Designing a nanobody against a HEAT repeat protein

An arginine stands out from one of the helices of the target, a HEAT repeat domain-containing protein from Micromonospora. With a nearby lysine it forms a positively charged patch beside a stretch of leucines and small residues, and this is the site that the binder, a nanobody, covers. All structures and binding effects described here are computed, and none has been measured.

The target sequence, possibly one domain of the protein, is: MTFPSLPPLRPGTHLTPEDGACLMELVSLIAGEPFSDHPRCTDPTLATIARVVNDALSDSSRQALVPLAGTLVGRAGDPARLAPRLVSTCLTVTQQRLPRPSRTLQRHLRRAVRRAAAQRQPRSAWIVRLTAWLYARGPAQQAITAMIMAVRRLPAKERDRALLQVFSAAVTVTYPAARRDWARRVQQPRSSERAPVVLGPRERMS

The starting nanobody is: QVQLVESGGGLVQPGRSLRLSCAASGYTLKDELIAWYRQAPGKQRELVASILNEDLIAYADSVKGRFTISRDNGKNTVYLQMNSLKPEDTAVYYCNVPVENYWGQGTQVTVSS

The predicted pose of the binder on its target:
Amino acid sequence: MTFPSLPPLRPGTHLTPEDGACLMELVSLIAGEPFSDHPRCTDPTLATIARVVNDALSDSSRQALVPLAGTLVGRAGDPARLAPRLVSTCLTVTQQRLPRPSRTLQRHLRRAVRRAAAQRQPRSAWIVRLTAWLYARGPAQQAITAMIMAVRRLPAKERDRALLQVFSAAVTVTYPAARRDWARRVQQPRSSERAPVVLGPRERMS
Amino acid sequence: QVQLVESGGGLVQPGRSLRLSCAASGYTLKDELIAWYRQAPGKQRELVASILNEDLIAYADSVKGRFTISRDNGKNTVYLQMNSLKPEDTAVYYCNVPVENYWGQGTQVTVSS
């Protein structure tokens, strides 16, 4: 399959690729799905994080993110279980980048950690799924919004660094090293000269 | 004063390999998004490869399987290993830090029989 010349990444949502594309709209094209910022191929919480990162990045950093769009193709677990893990990881990274810790982010972080811990307890399947669904659709979204509002107060270059670290952490949580074998999917024919398109050392996951 | 210095370019025959280096001084490359671009004569500059960390590496379709980007934080250097070179890989190759908009001066790679 050959993609047409990819449009430059832009903030926001677009009607057609000729109007430009955000990161998740590009992912929809790569996956062969209808052009949309909500492709089915990506975990919905990860996709939300990617959209807000795309929208808040400077133009130069956004464009250099283009070849990494393929890392967002594919589901890698239960969305309800991923949501509190994604939120807790992303908020932790964000707090480390702020000049002063945010009390608002700390409240959201504690909620996410407690939610993740609660999901490890034995409970009725329907209650576990309902409460996880409610977290993912409400508190998780609120936490991501609070994160972006905090990051947007940073100077532009520090904001970009924070957003790129958030993106890296979110992808790493969603696709653990054992499941990030996209390097083998792009494997070259010559094994002795094979590029180690490695998804990274497992020991560096936070 | 920040400098990005590319090296390792040259004239090679098709099918051969080159390793480009991008050494930074006055700036730490660790945890930075780093990109390699190339510009062929009469063409626009195009993205070749990017690295955000060891887990997040990607390539343009035209170089997948032949090129490898890597980072050595101890030497504050990013590499581009280019194998199975083709005449269409002929270009000036640039190292870039997008967040800071830092660019190197470029290194010429010429693949010719």

Numbering runs sequentially along each chain and follows no antibody scheme. The arginine is target Arg161, met in the starting model by binder Tyr27 and Glu32 from CDR1 and by Val99 and Glu100 from CDR3. The binder's CDR2 lies over the mostly nonpolar stretch. Each step alters the nanobody and is compared with the parent sequence, meaning the best design up to that point.

What does p.Val99Pro do in CDR3? The binder's valine rests against target Lys157, Asp160 and Arg161. The substitution is predicted to destabilize the complex greatly, and the variant has no reliable placement on the target. Proline removes a backbone NH, restricts the loop and lacks valine's forked shape, any of which might spoil the fit.

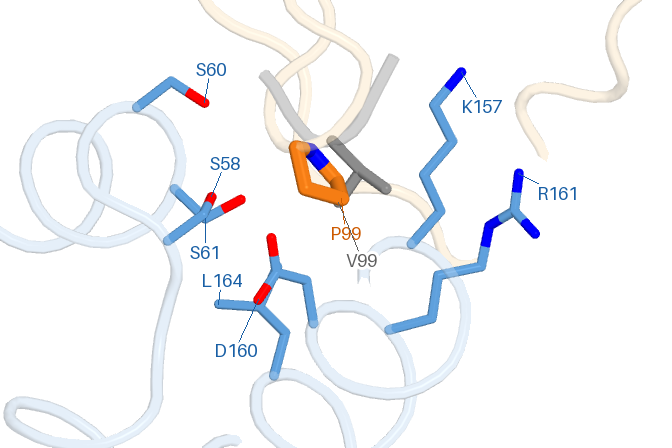
The p.Val99Pro site near target Lys157, Asp160 and Arg161, with the old side chain gray, the new one orange and target residues blue. Throughout, dashed lines are the polar contacts of just the one model drawn; the description keeps to bonds found in a majority of the models.

How does p.Ala58Val fare in CDR2? The methyl group of binder Ala58 sits against target Pro67 and Leu68. The result is far inferior by the score, with no dependable binding geometry. Valine is more hydrophobic, but it branches right beside the backbone, and there may be no room for that here.

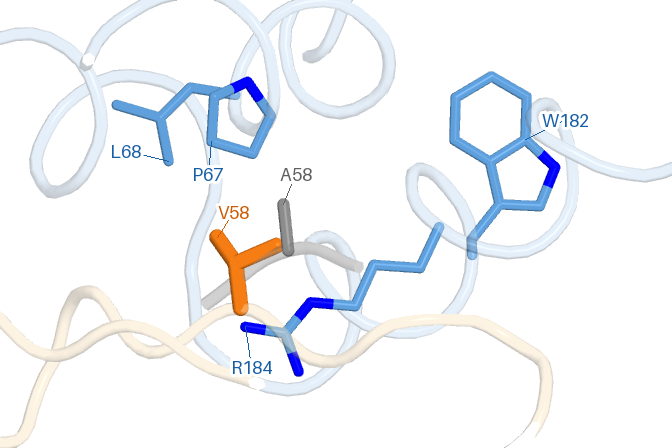
The p.Ala58Val site beside target Pro67 and Leu68.

What happens with p.Leu52Trp? This CDR2 leucine lies among target Leu68, Leu164 and Ser168. The substitution is computed to be highly unfavorable, and the position of the nanobody becomes uncertain. A broad, rigid indole probably cannot follow a surface that leucine fits.

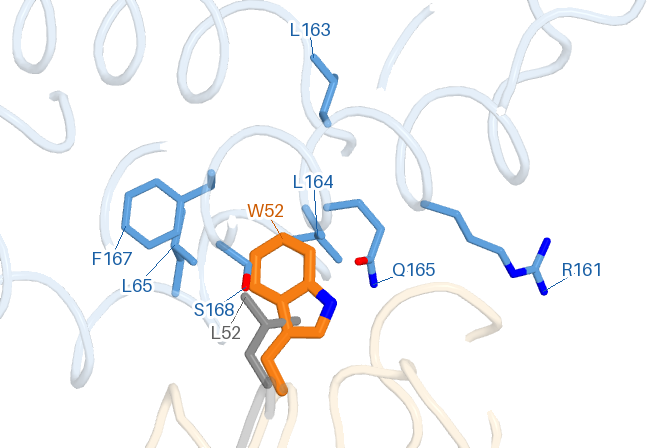
The p.Leu52Trp variant laid onto the parent's pose, near target Leu164, Gln165 and Ser168.

What follows from combining p.Asp55Gln and p.Ile57Arg in CDR2? Binder Asp55 has no lasting contact with the target, and Ile57 only grazes target Leu68. The pair is superior by the score and becomes the parent sequence. The nanobody shifts, with Gln55 still making no consistent contact and Arg57 brushing target Leu68 and Thr71. The loop loses a negative charge and gains a positive one, but these contacts do not explain the improvement, and neither substitution can be credited alone.

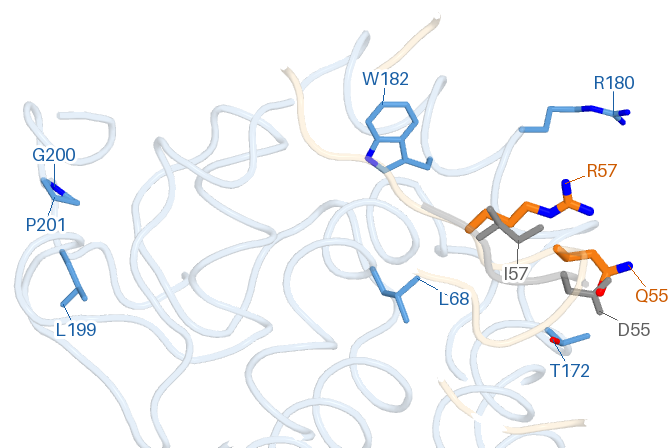
The p.Asp55Gln and p.Ile57Arg sites, with target residues including Leu68, Thr172 and Trp182.

How does p.Val99Pro behave in this new parent? Binder Val99 still lies against target Lys157, Asp160 and Arg161. The variant is far inferior by the score and again cannot be placed with confidence. Whatever proline disturbs in CDR3, the altered CDR2 does not appear to compensate.

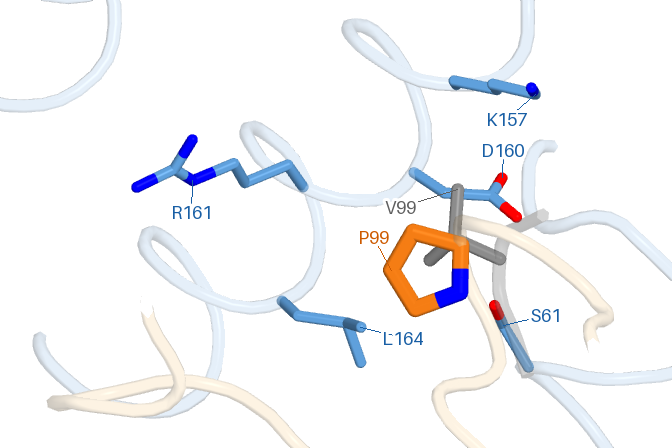
The p.Val99Pro site in the new parent, near target Lys157, Asp160 and Arg161.

What about its neighbor, with p.Glu100Leu? Binder Glu100 lies along target Lys157 and forms salt bridges with both that lysine and Arg161. A large destabilization of the complex is predicted, and no trustworthy arrangement emerges. Leucine could touch the hydrocarbon stems of these side chains, but it cannot pair with their charged tips, which is probably what this position needs.

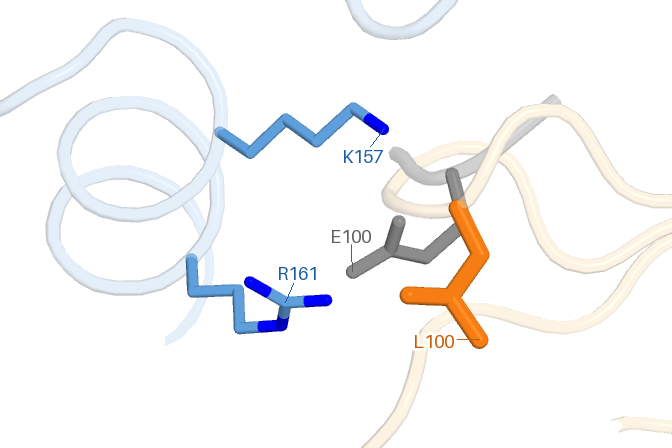
The p.Glu100Leu variant laid onto the parent's pose, beside target Lys157 and Arg161.

What do p.Ser50Met and p.Leu52Gln do together? Binder Ser50 lightly touches target Ala64, Pro67 and Leu68, while Leu52 now rests on target Leu164 and Ser168. The combination is computed to be strongly unfavorable and leaves the binding mode unresolved. Methionine may crowd a small space, and glutamine puts a polar amide where a nonpolar contact was. Either could be responsible.

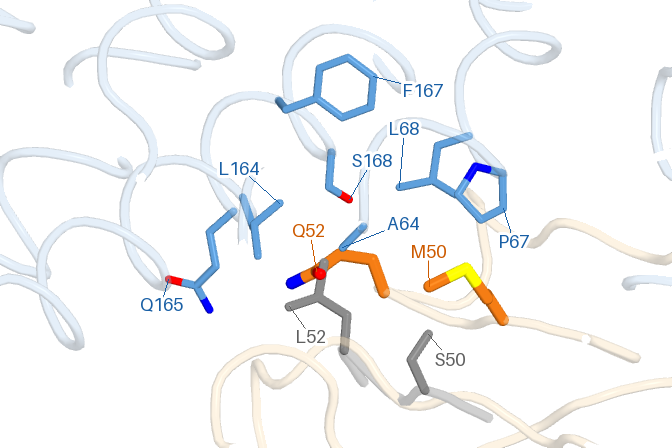
The p.Ser50Met and p.Leu52Gln sites, with target Ala64, Pro67, Leu68, Leu164 and Ser168.

How does an aromatic ring fare with p.Ala58Tyr? Binder Ala58 still meets target Pro67 and Leu68, and aromatic rings often stack well on proline. This variant is far inferior by the score, with no convincing placement. Since valine and tyrosine both do badly despite their different chemistry, limited space is the simplest inference.

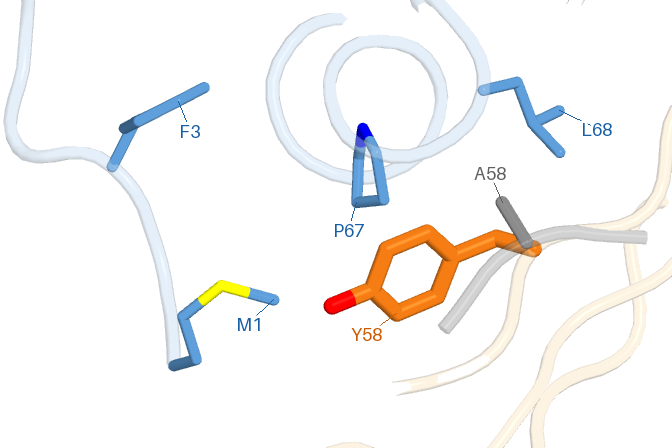
The p.Ala58Tyr site near target Phe3, Pro67 and Leu68.

What is the effect of p.Leu56Asp? The binder's leucine spans target Thr71, Ser168 and Val171, and target Arg75 is in the neighborhood. The substitution is predicted to destabilize the complex severely, and the model cannot settle on a position for the binder. Aspartate is shorter and costly to strip of water, so it likely cannot replace leucine's close nonpolar fit, even with an arginine nearby.

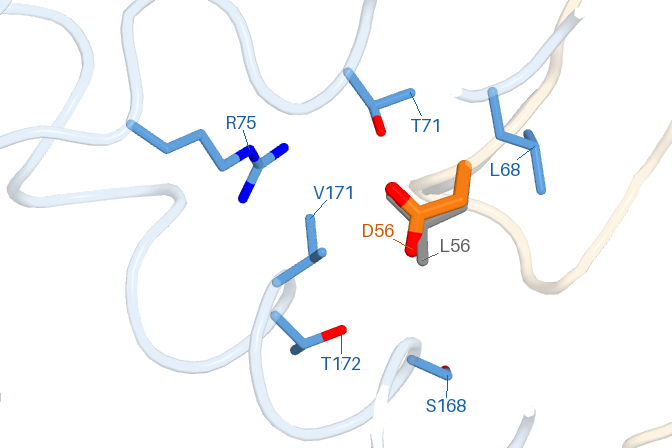
The p.Leu56Asp variant laid onto the parent's pose, with target Thr71, Arg75, Ser168 and Val171.

What comes of pairing p.Ser50Asn with p.Val99Trp? Binder Ser50 skims target Ala64, Pro67 and Leu68, and Val99 contacts target Lys157, Asp160 and Arg161. The pair is computed to be very unfavorable, and the geometry of the complex is left in doubt. Tryptophan can stack against arginine, but it may be too large here. Asparagine also adds bulk, so the loss cannot be assigned to one position.

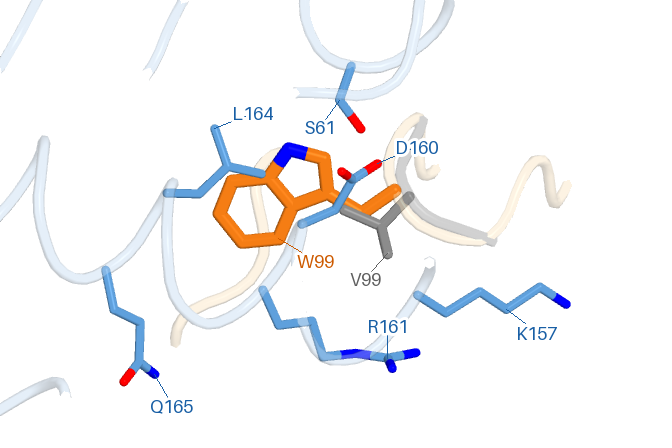
The p.Val99Trp site of this variant, laid onto the parent's pose near target Lys157, Arg161 and Leu164.

And if the same positions take p.Ser50Asp and p.Val99Tyr? The binder again gives up serine's light contact around target Pro67 and valine's contact with target Lys157, Asp160 and Arg161. By the score, the result is far inferior, and it has no reliable placement. A carboxylate facing nonpolar residues and a large ring in valine's space are both plausible causes, which this step cannot separate.

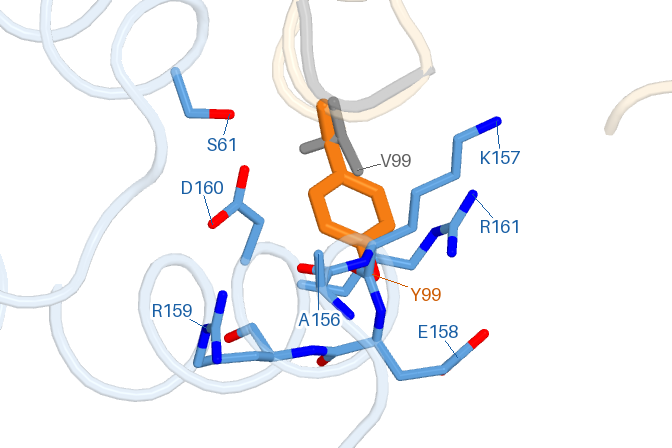
The p.Val99Tyr site of this variant, laid onto the parent's pose near target Lys157, Asp160 and Arg161.

What does p.Glu32Gln do in CDR1? Binder Glu32 forms a salt bridge with target Arg161, and glutamine keeps its shape without its charge. The substitution is computed to be unfavorable, though less so than the earlier losses. Gln32 only brushes the arginine, the nanobody shifts, and binder Tyr27 loses its hydrogen bond to that same residue. Binder Asn53 gains a hydrogen bond to target Thr172, evidently without making up the difference. The charge seems to help hold CDR1 in position around the arginine.

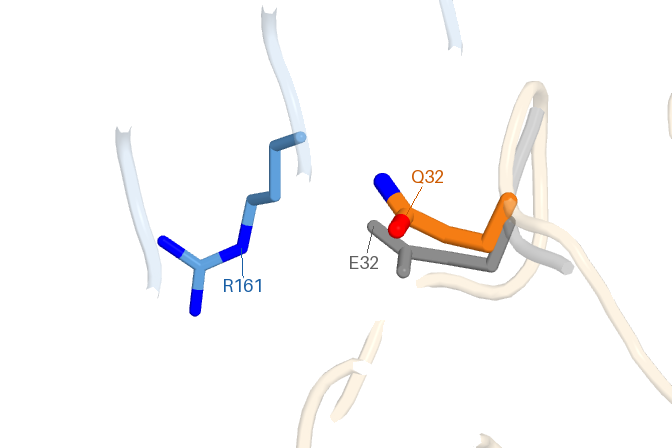
The p.Glu32Gln site beside target Arg161.

How do p.Leu52Val and p.Leu56Ile fare together, both being nonpolar? Binder Leu52 covers target Leu164 and Ser168, and Leu56 covers target Thr71, Ser168 and Val171. The pair is predicted to destabilize the complex greatly. In a shifted pose, Val52 keeps Ser168 but loses Leu164, while Ile56 keeps Ser168 and Val171 but loses Thr71. A new hydrogen bond from binder Asp61 to the backbone of target Phe3 does not rescue it. Both replacements branch closer to the backbone, so leucine's reach and shape probably matter at one or both positions.

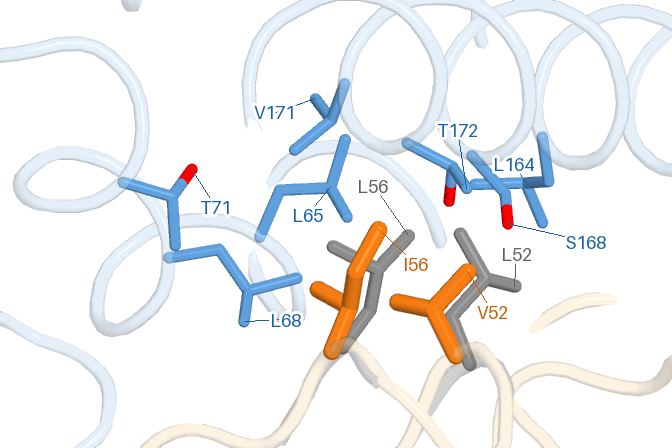
The p.Leu52Val and p.Leu56Ile sites, with the parent laid onto the new pose near target Thr71, Leu164, Ser168 and Val171.

What does a small polar side chain do in p.Val99Ser? The binder's valine lies against target Lys157, Asp160 and Arg161, all of them charged. The variant is far inferior by the score, and its position on the target is uncertain. Valine probably works by covering the nonpolar parts of those side chains. Serine offers too little surface for that, and a need for a compact, branched shape would also fit the results with proline and the aromatics.

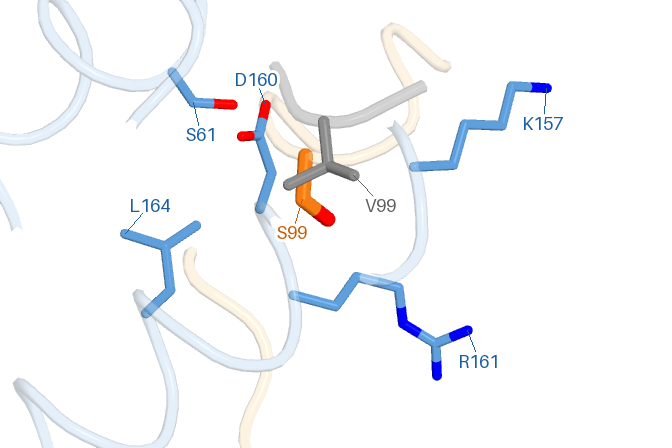
The p.Val99Ser site near target Lys157, Asp160, Arg161 and Leu164.

What happens one residue earlier, with p.Pro98Phe? Binder Pro98 rests on target Ala64, and its backbone forms a hydrogen bond with target Ser60. The substitution is computed to be strongly unfavorable. Phe98 contacts target Ser61 and Ala64, but the bond to Ser60 disappears and the nanobody shifts, with binder Asn53 again picking up target Thr172. Proline may hold CDR3 in the shape that bond requires, or the larger ring may push the loop away.

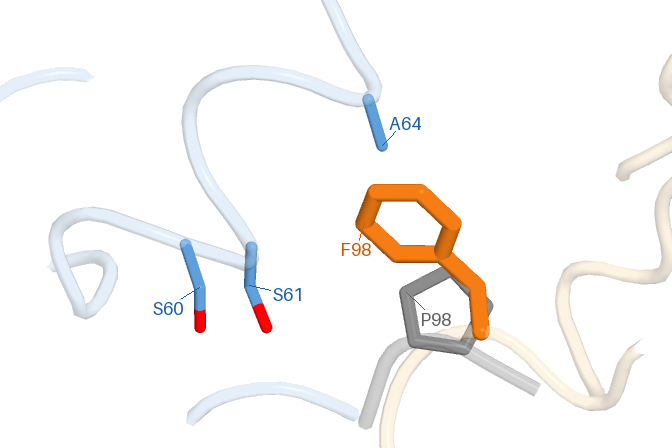
The p.Pro98Phe site beside target Ser60, Ser61 and Ala64.

What does p.Tyr59Thr do at the edge of CDR2? Binder Tyr59 makes only glancing contact with target Met1 and Pro67. The substitution is predicted to stabilize the complex greatly and is carried forward. Thr59 itself merely grazes target Pro67, but the pose shifts and closer contacts appear elsewhere: binder Leu47 with target Ala64, binder Ser50 with target Leu68, and binder Pro98 with target Ser60. Removing a bulky, little-used ring may let the rest of the nanobody sit more snugly.

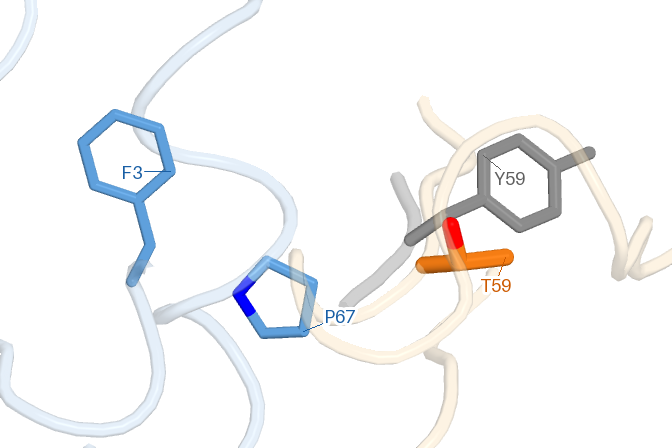
The p.Tyr59Thr site near target Phe3 and Pro67.

The best design overall carries p.Asp55Gln, p.Ile57Arg and p.Tyr59Thr. It is far superior to the start by the score, and its interface is modelled with confidence. Its sequence is: QVQLVESGGGLVQPGRSLRLSCAASGYTLKDELIAWYRQAPGKQRELVASILNEQLRATADSVKGRFTISRDNGKNTVYLQMNSLKPEDTAVYYCNVPVENYWGQGTQVTVSS

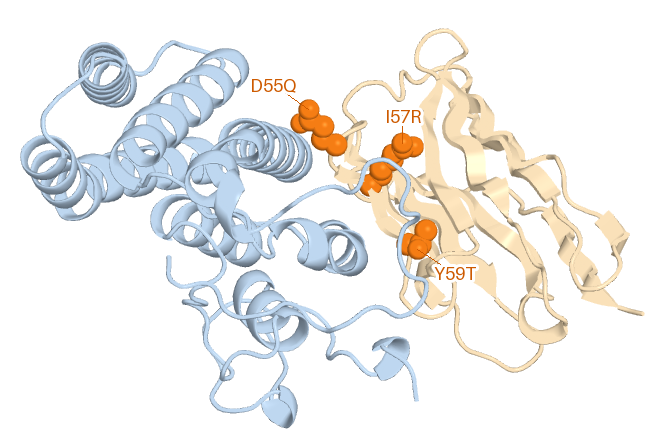
The whole final complex, with the target pale blue, the binder pale orange and the side chains that differ from the start as orange spheres.

At the charged end of the site, the predictions favor binder glutamates at 32 and 100 for target Arg161, with Glu100 also pairing with target Lys157 and binder Tyr27 hydrogen bonding to the arginine. They favor a compact valine at binder position 99, preceded by a proline whose backbone bonds to target Ser60.

Across the nonpolar stretch, they favor binder leucines at 52 and 56, reaching target Leu164, Thr71 and Val171, and a small alanine at 58 against target Pro67 and Leu68. Binder Ser50 ends up hydrogen bonded to the backbone of target Ala64, though it was never replaced on its own. Binder Leu33, Leu47 and Asn53 also contribute contacts but were not varied.

The changes to avoid, according to these predictions, are neutralizing the glutamates, enlarging residues in the close contacts, and trading the nonpolar side chains there for polar or differently shaped ones. The predicted gains come from binder positions 55 and 57, changed together, and from a smaller residue at 59, all of which had little or no contact with the target to begin with.